# Fitting a nanobody to a TonB C-terminal domain

The surface this binder covers is a patch of helix, strand and loop on a TonB C-terminal domain-containing protein from an unclassified Elusimicrobiota bacterium. No binder here was made or tested, and every structure and binding effect is a computed prediction.

Target: MGNRRILKRVSPVSPDWVATRSLDLTVTVRFQVLPDGRVKPGAVIQKTSGFPDIDTRAIKALSQWRFQPVEAKAGAAEVWGRVTFRFTS

Starting nanobody: QVQLVESGGGLVQTGGSLRLSCAASGRTSSIKITGWFRQAPGKEREFVSSIILELNIQFYANSVKGRFTISRDNAKNTVYLQMNSLKAEDTAVYYCAALKDGPRHFLDSGSYDYWGQGTQVTVSS

A model of the two together, with the target as the first chain:
């Protein structure tokens, strides 16, 4: 994420079975942000929760985040952000 | 309701390559994960690789990272396992498996709802 501000943050909705089973799950995602502030498609799971539904919910939530726009400049290095989502009861 | 058919197995020398295919038919829209497992003689079935179909996110067992690649072809309802730099230890029956939605751990073979009949891969020196 560097120094870019988060303008819109969306939390994933935890499925009922996480609470029912008293689970504490995490998903760590690496991603890039486009100059206009959108999350670039193709985010990478760095640490899986082990559950496809949880990992999917994390990626879908992250795709709705918005960051402060910057001017698009030729040759600008791509900067990777990292976020960990936690799913608890 | 879902049928999985593996193909592409065979005999190959150490260092060689094979490409396995898993063709899905039936109510394939219910499938969220397609994975590959393998079972060598006298061993338990073990996880090899899987893909979250909606997100195109891949996972690999440590023993195959860097050598195997899982991919999909949405138009053909087919998932592939490209196996490179094959070793004798890779000799096994390879099974395609599909997991519907639900609170199940995708590394656990007991979590998968549908299974193919398997395809033999034999790596010889």

Numbering runs sequentially along each chain, without an antibody scheme. Each round changes the current lead, the best design so far. That begins as the starting nanobody, which the modelling cannot place reliably on the target.

## The binder's CDR2 and CDR3 loops

Round 1. What would you anticipate for binding if you tried E54W in CDR2?

Result: A predicted decline.

A small acid gives way to a bulky aromatic ring. Neither version settles into a dependable pose, so contacts cannot explain the loss. E54 stays.

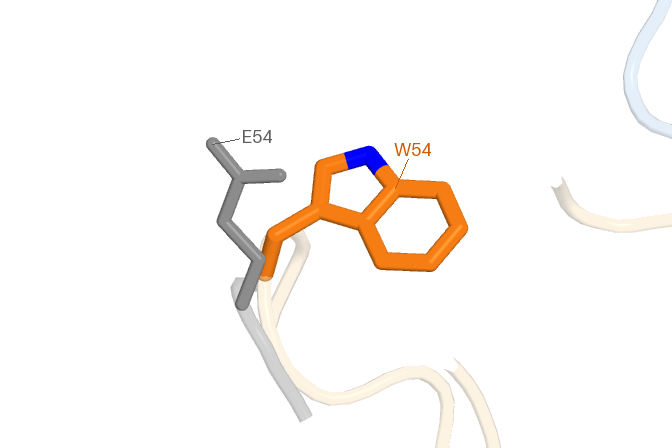
E54W, with the old binder laid onto the new pose and no target residue near enough to draw; close-ups show old side chains in gray, new ones in orange and target residues in blue. The close-ups each come from a single predicted structure, whose polar contacts are dashed; the description keeps to bonds found in a majority of the models.

Round 2. How would you characterise the effect of R104Y in CDR3?

Result: Unfavourable, as modelled binding suffers.

The swap trades a flexible positive side chain for a neutral ring. The placement is still uncertain, leaving the cause unknown, and R104 is kept.

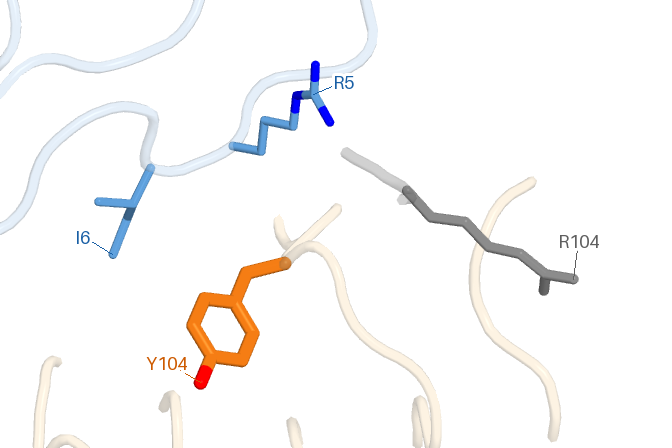
R104Y near target R5 and I6, with the old binder laid onto the new pose.

Round 3. What happens to affinity when L55F is introduced into CDR2?

Result: Predicted affinity holds steady.

Both side chains are hydrophobic, and the larger one brings neither an advantage nor a reliable pose. The current lead keeps leucine.

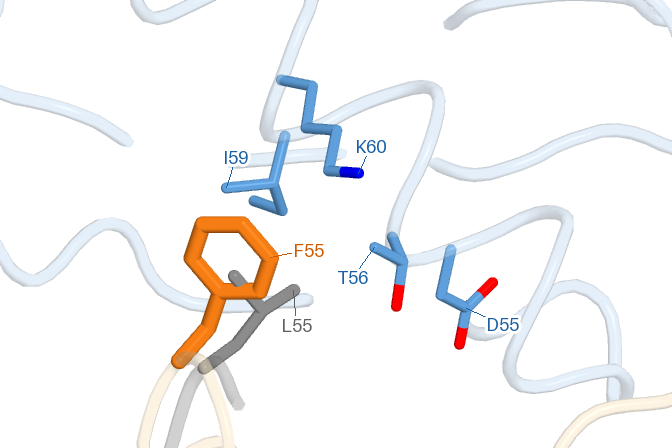
L55F with target D55, T56, I59 and K60.

Round 4. Does L55S, at the same position, help, hurt or make no difference?

Result: It hurts predicted binding.

Serine is small and polar. Since phenylalanine is tolerated, the position may need hydrophobic bulk, though there are no trustworthy contacts to confirm it. L55 stays.

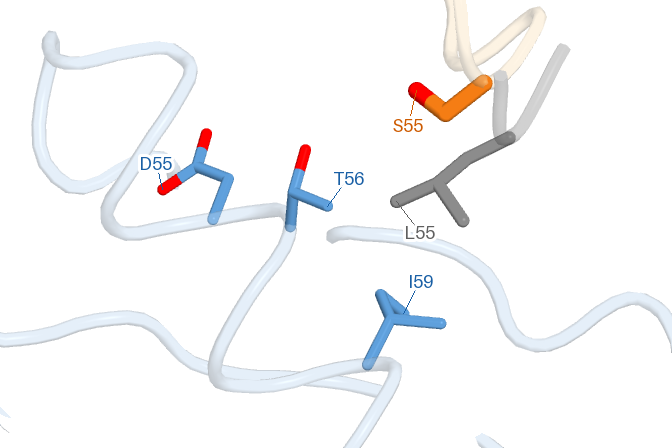
L55S with target D55, T56 and I59.

## The target's T48–F51 loop and neighbouring helix

Round 5. Is it true, as a colleague thinks, that combining F59H in CDR2 with G102P and H105R in CDR3 weakens binding?

Result: No, the variant is predicted to bind more strongly.

A credible pose now emerges. Binder H59 rests against target I45 and T48 and hydrogen-bonds to target D55, something a phenylalanine side chain cannot do. Binder R105 lies against target F51. Binder P102 makes no lasting contact, though proline may stiffen the loop.

This round cannot divide the credit among the swaps. All three enter the current lead.

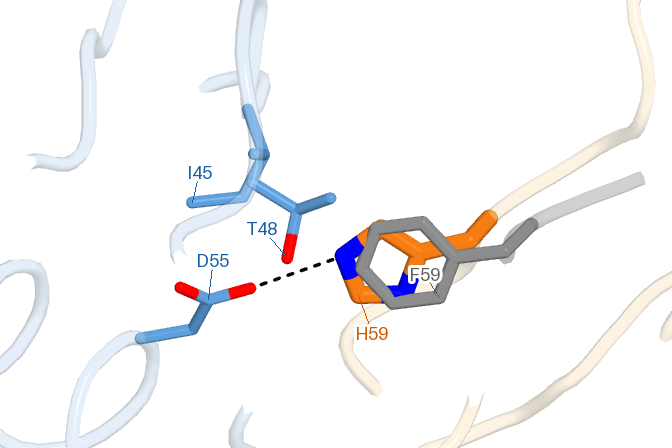
F59H with target I45, T48 and D55.

Round 6. What would you anticipate from R105H, which restores the original CDR3 histidine?

Result: A decline in predicted binding.

Arginine contacts target F51, while histidine contacts both G50 and F51, so touching more residues is no guarantee of a better design. The reversal suggests that arginine contributes in this background, perhaps because its flat, charged tip suits an aromatic ring. R105 stays.

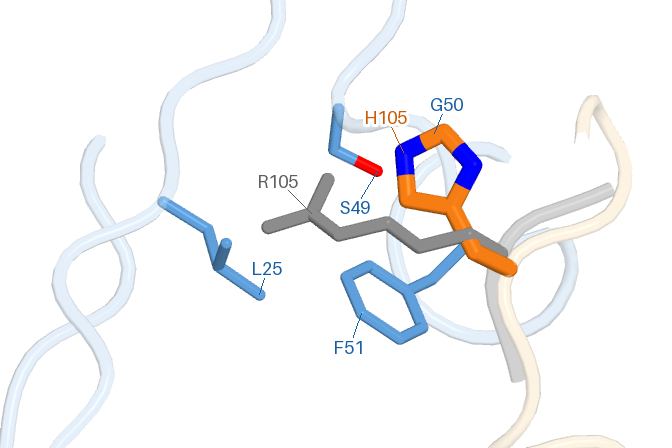
R105H with target L25, S49, G50 and F51.

Round 7. How would you characterise E54P in CDR2 together with R105F and L107N in CDR3?

Result: Strongly unfavourable, with a large predicted loss.

In the current lead, binder E54 sits against target T56 and forms a salt bridge with K60. Binder R105 meets target F51, and binder L107 grazes target T48. The variant has no dependable pose at all.

Proline cannot form that salt bridge and restricts the backbone, but the other swaps also change the chemistry, so none can be blamed alone. All are dropped.

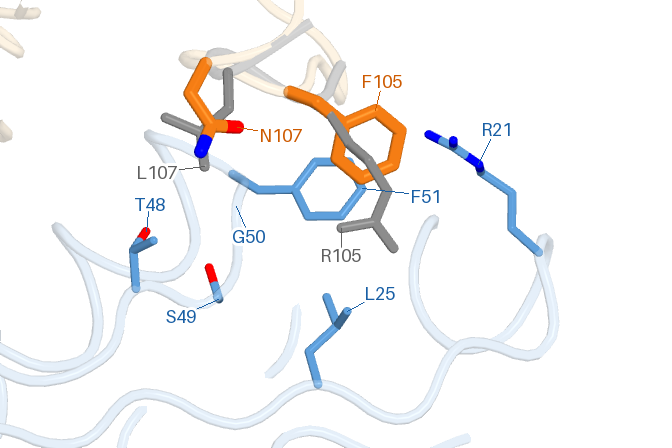
R105F and L107N, with the variant laid onto the earlier design's pose, near target R21, T48, G50 and F51.

Round 8. What happens to affinity with L55I in CDR2?

Result: Predicted affinity falls.

Leucine nestles against target I59 and K60. Isoleucine keeps I59 but meets T56 instead of K60, and the binder's nearby I57 loses its own contact with T56.

Isoleucine is just as hydrophobic but branches closer to the backbone. Taken with the phenylalanine and serine results, this suggests a need for hydrophobic bulk that reaches outward. Leucine remains.

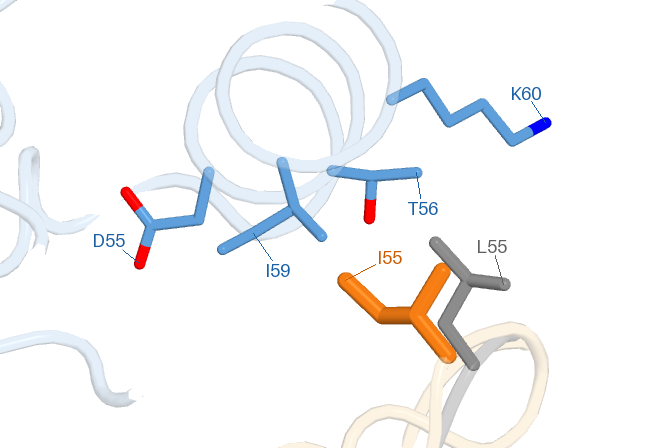
L55I with target D55, T56, I59 and K60.

## Along CDR3

Round 9. Does P103R help, hurt or make no difference?

Result: It helps, and the predicted gain is large.

Like proline, arginine lies against target W17 and hydrogen-bonds through its backbone to target R21. It also puts a positive charge near R21, normally a liability. The new contacts appear next door, where binder P102 now presses against target D53 and makes a backbone-to-backbone hydrogen bond with it.

Removing the second of two consecutive prolines may let the loop settle more closely, and arginine may also suit the tryptophan ring. R103 joins the current lead.

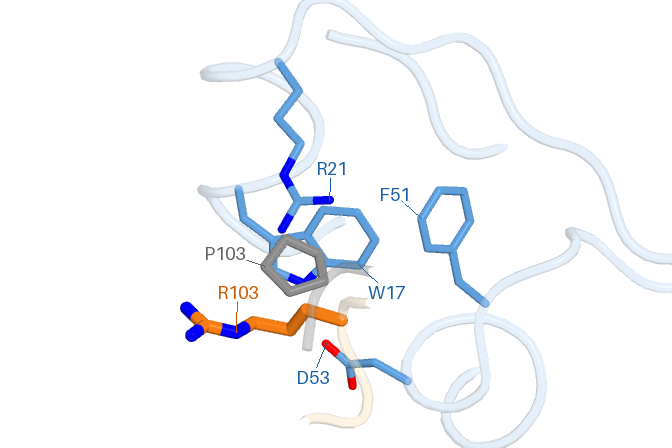
P103R with target W17, R21, F51 and D53.

Round 10. Is a colleague right that the K100R variant binds more poorly than the current lead?

Result: No, predicted binding is comparable.

The swap preserves the positive charge, and neither side chain stays in contact with the target. K100 is retained.

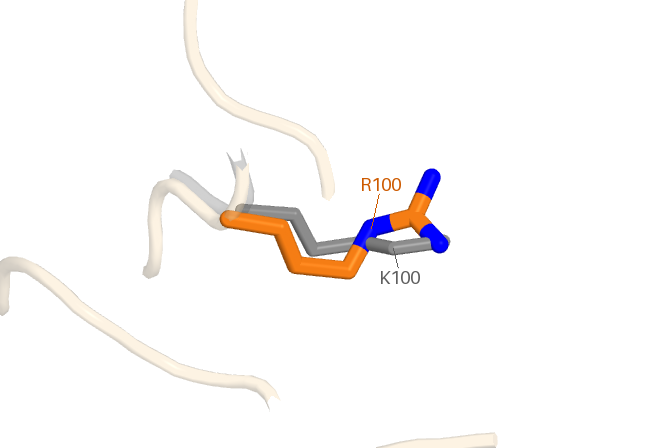
K100R, with no target residue near enough to draw.

Round 11. What would you anticipate if you tried D101N?

Result: Essentially no predicted change.

Asparagine removes a negative charge at a position with no regular target contact. Binder R103 is no longer close to the like charge of target R21, yet nothing is gained, which suggests that their proximity costs little. D101 stays.

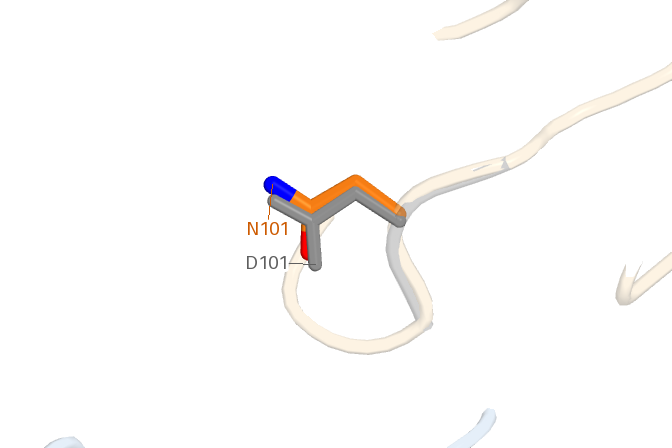
D101N, with no target residue close enough to show.

Round 12. How would you characterise R104Y on the current lead?

Result: Neutral, with modelled binding about the same.

Arginine only brushes target G50, F51 and P52. Tyrosine does likewise and also skims R21, while binder P102 gains a contact with target P52.

Such glancing contacts may leave the side chain little to contribute here, though they do not explain why this swap hurt the starting design. R104 stays.

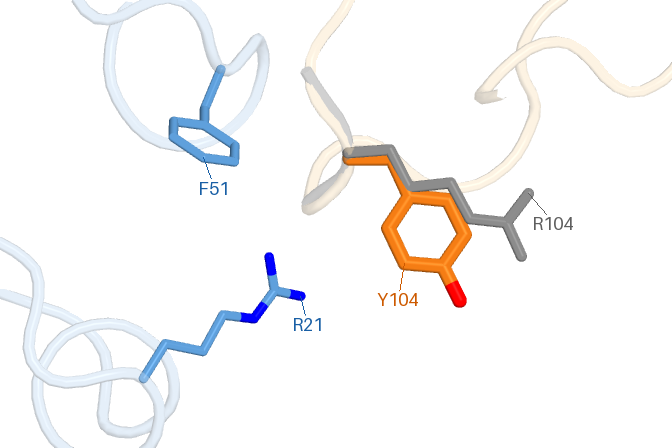
R104Y with target R21 and F51.

Round 13. What happens to affinity when D108R is introduced?

Result: Computed affinity holds steady.

This reverses a charge, but neither residue engages the target consistently, so the position probably lies outside the working interface. D108 is kept.

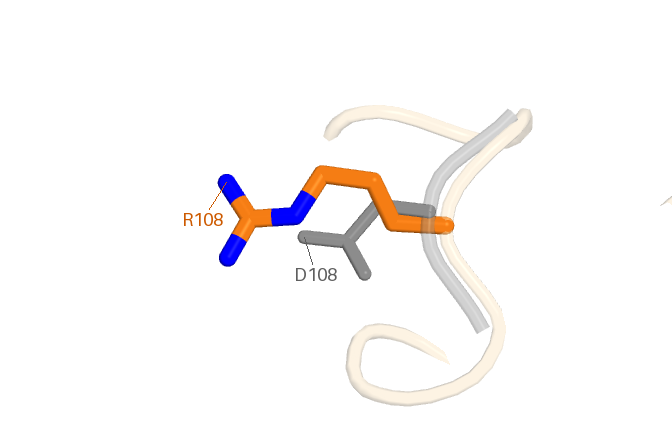
D108R, with no target residue within drawing range.

Round 14. Does R105H help, hurt or make no difference now that the current lead carries R103?

Result: It is predicted to be neutral.

Arginine lies against target F51. Histidine contacts G50 and F51 as before, and this time also hydrogen-bonds to the G50 backbone.

That bond, or a loop better seated with R103, may offset the loss seen in round 6. A swap's effect can depend on its neighbours. R105 stays.

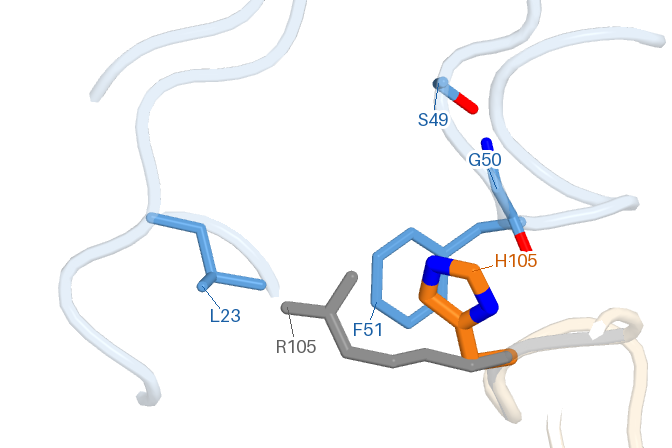
R105H with target L23, S49, G50 and F51.

## CDR1 and the target surface around P52

Round 15. A colleague expects S29D and I31T in CDR1, together with G110S in CDR3, to weaken binding. Is that so?

Result: No, binding is predicted to be comparable.

The set adds a charge and makes the binder more polar, but none of these positions holds a contact with the target before or after. The swaps are not carried forward.

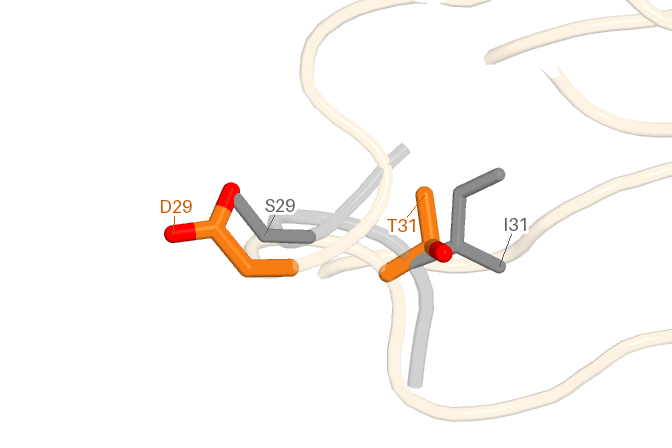
S29D and I31T, with no target residue near enough to draw.

Round 16. What would you anticipate from H59Y in CDR2?

Result: Essentially no change in predicted binding.

In this comparison, histidine contacts only target I45. Tyrosine adds T48 and a hydrogen bond to target D55, both seen with histidine in round 5. Binder L55 gains target T56 and binder P102 gains target P52, but binder I57 loses target I45 and T56.

The gains and losses plausibly cancel, and either polar ring seems acceptable. H59 remains.

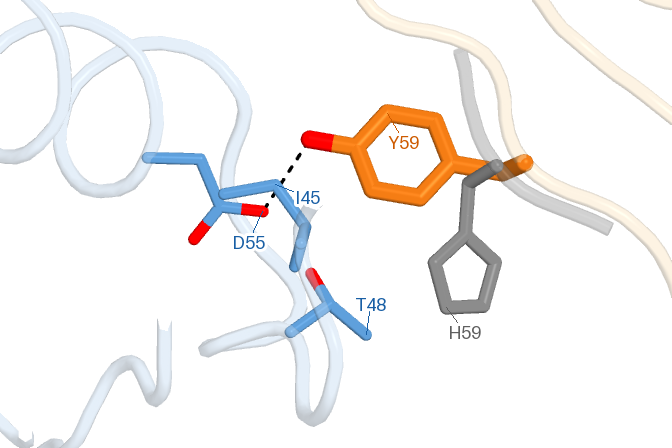
H59Y with target I45, T48 and D55.

Round 17. How would you characterise I33L in CDR1?

Result: Favourable, as predicted binding improves.

Both side chains sit against target P52, so the contacts alone do not explain the gain. Leucine branches farther from the backbone and may fit the proline's nonpolar ring more snugly. L33 enters the current lead.

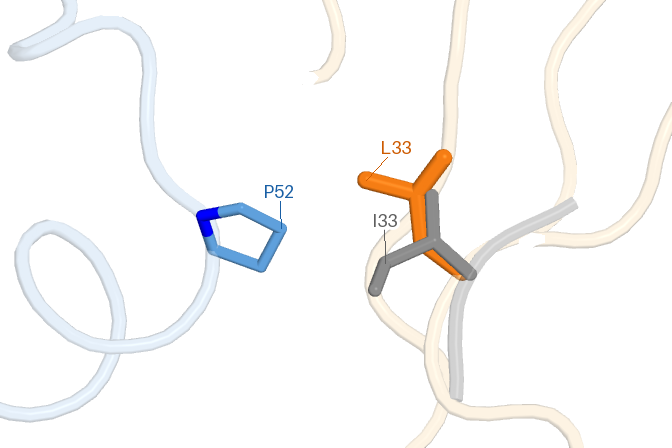
I33L with target P52.

Round 18. What happens to affinity when F106I is introduced into CDR3?

Result: Predicted affinity holds steady.

Phenylalanine spans target T48, G50, F51 and P52 and makes a backbone-to-backbone hydrogen bond with G50. Isoleucine loses T48 but keeps the rest, suggesting that a hydrophobic side chain can serve here without being aromatic. F106 stays.

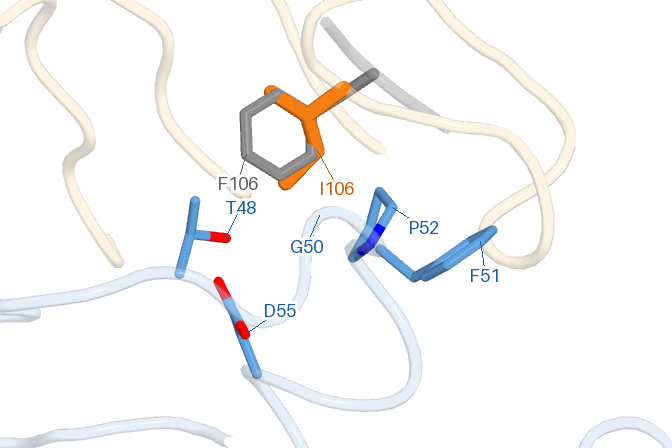
F106I with target T48, G50, F51, P52 and D55.

## The whole interface

The best design is the lead from round 17, carrying I33L, F59H, G102P, P103R and H105R. It is predicted to bind far better than the start, and its interface is modelled with confidence.

Final nanobody: QVQLVESGGGLVQTGGSLRLSCAASGRTSSIKLTGWFRQAPGKEREFVSSIILELNIQHYANSVKGRFTISRDNAKNTVYLQMNSLKAEDTAVYYCAALKDPRRRFLDSGSYDYWGQGTQVTVSS

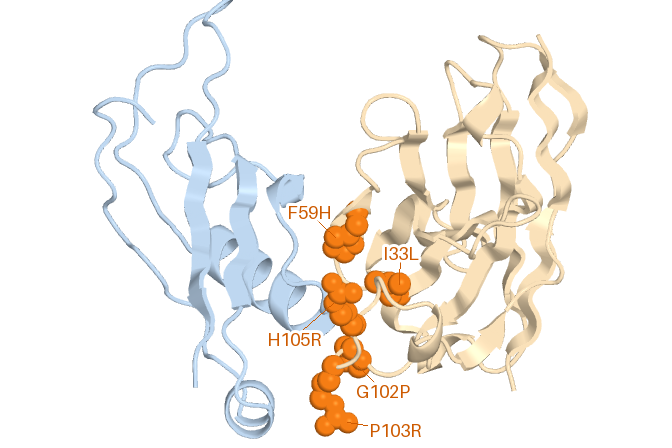
The final complex, with the target in pale blue, the binder in pale orange and side chains that differ from the start as orange spheres.

## What this target wants

The predictions favour a nonpolar cluster around target P52, supplied by binder L33, I52, P102 and F106. Leucine is preferred over isoleucine at binder position 33, while 106 accepts phenylalanine or isoleucine. Backbone hydrogen bonds hold CDR3 alongside, from binder P102 to target D53 and from binder F106 to target G50.

In CDR2, they favour an acid at 54 opposite target K60, leucine at 55 against target I59 and K60, and the hydrophobic I57 across target I45, T56 and I59. Binder position 59 suits histidine or tyrosine, either of which can touch target I45 and hydrogen-bond to target D55.

In CDR3, arginine at 103 beside target W17 gives the largest predicted gain from a single swap, despite the nearby target R21. Arginine at 105 against target F51 is the more dependable choice, matched by histidine only with R103 present.

The predictions argue against proline at binder position 103, serine or isoleucine at 55, tryptophan at 54, and the combination of E54P, R105F and L107N. Swaps tried at binder positions that stay clear of the target, such as 100, 101 and 108, offer no predicted benefit.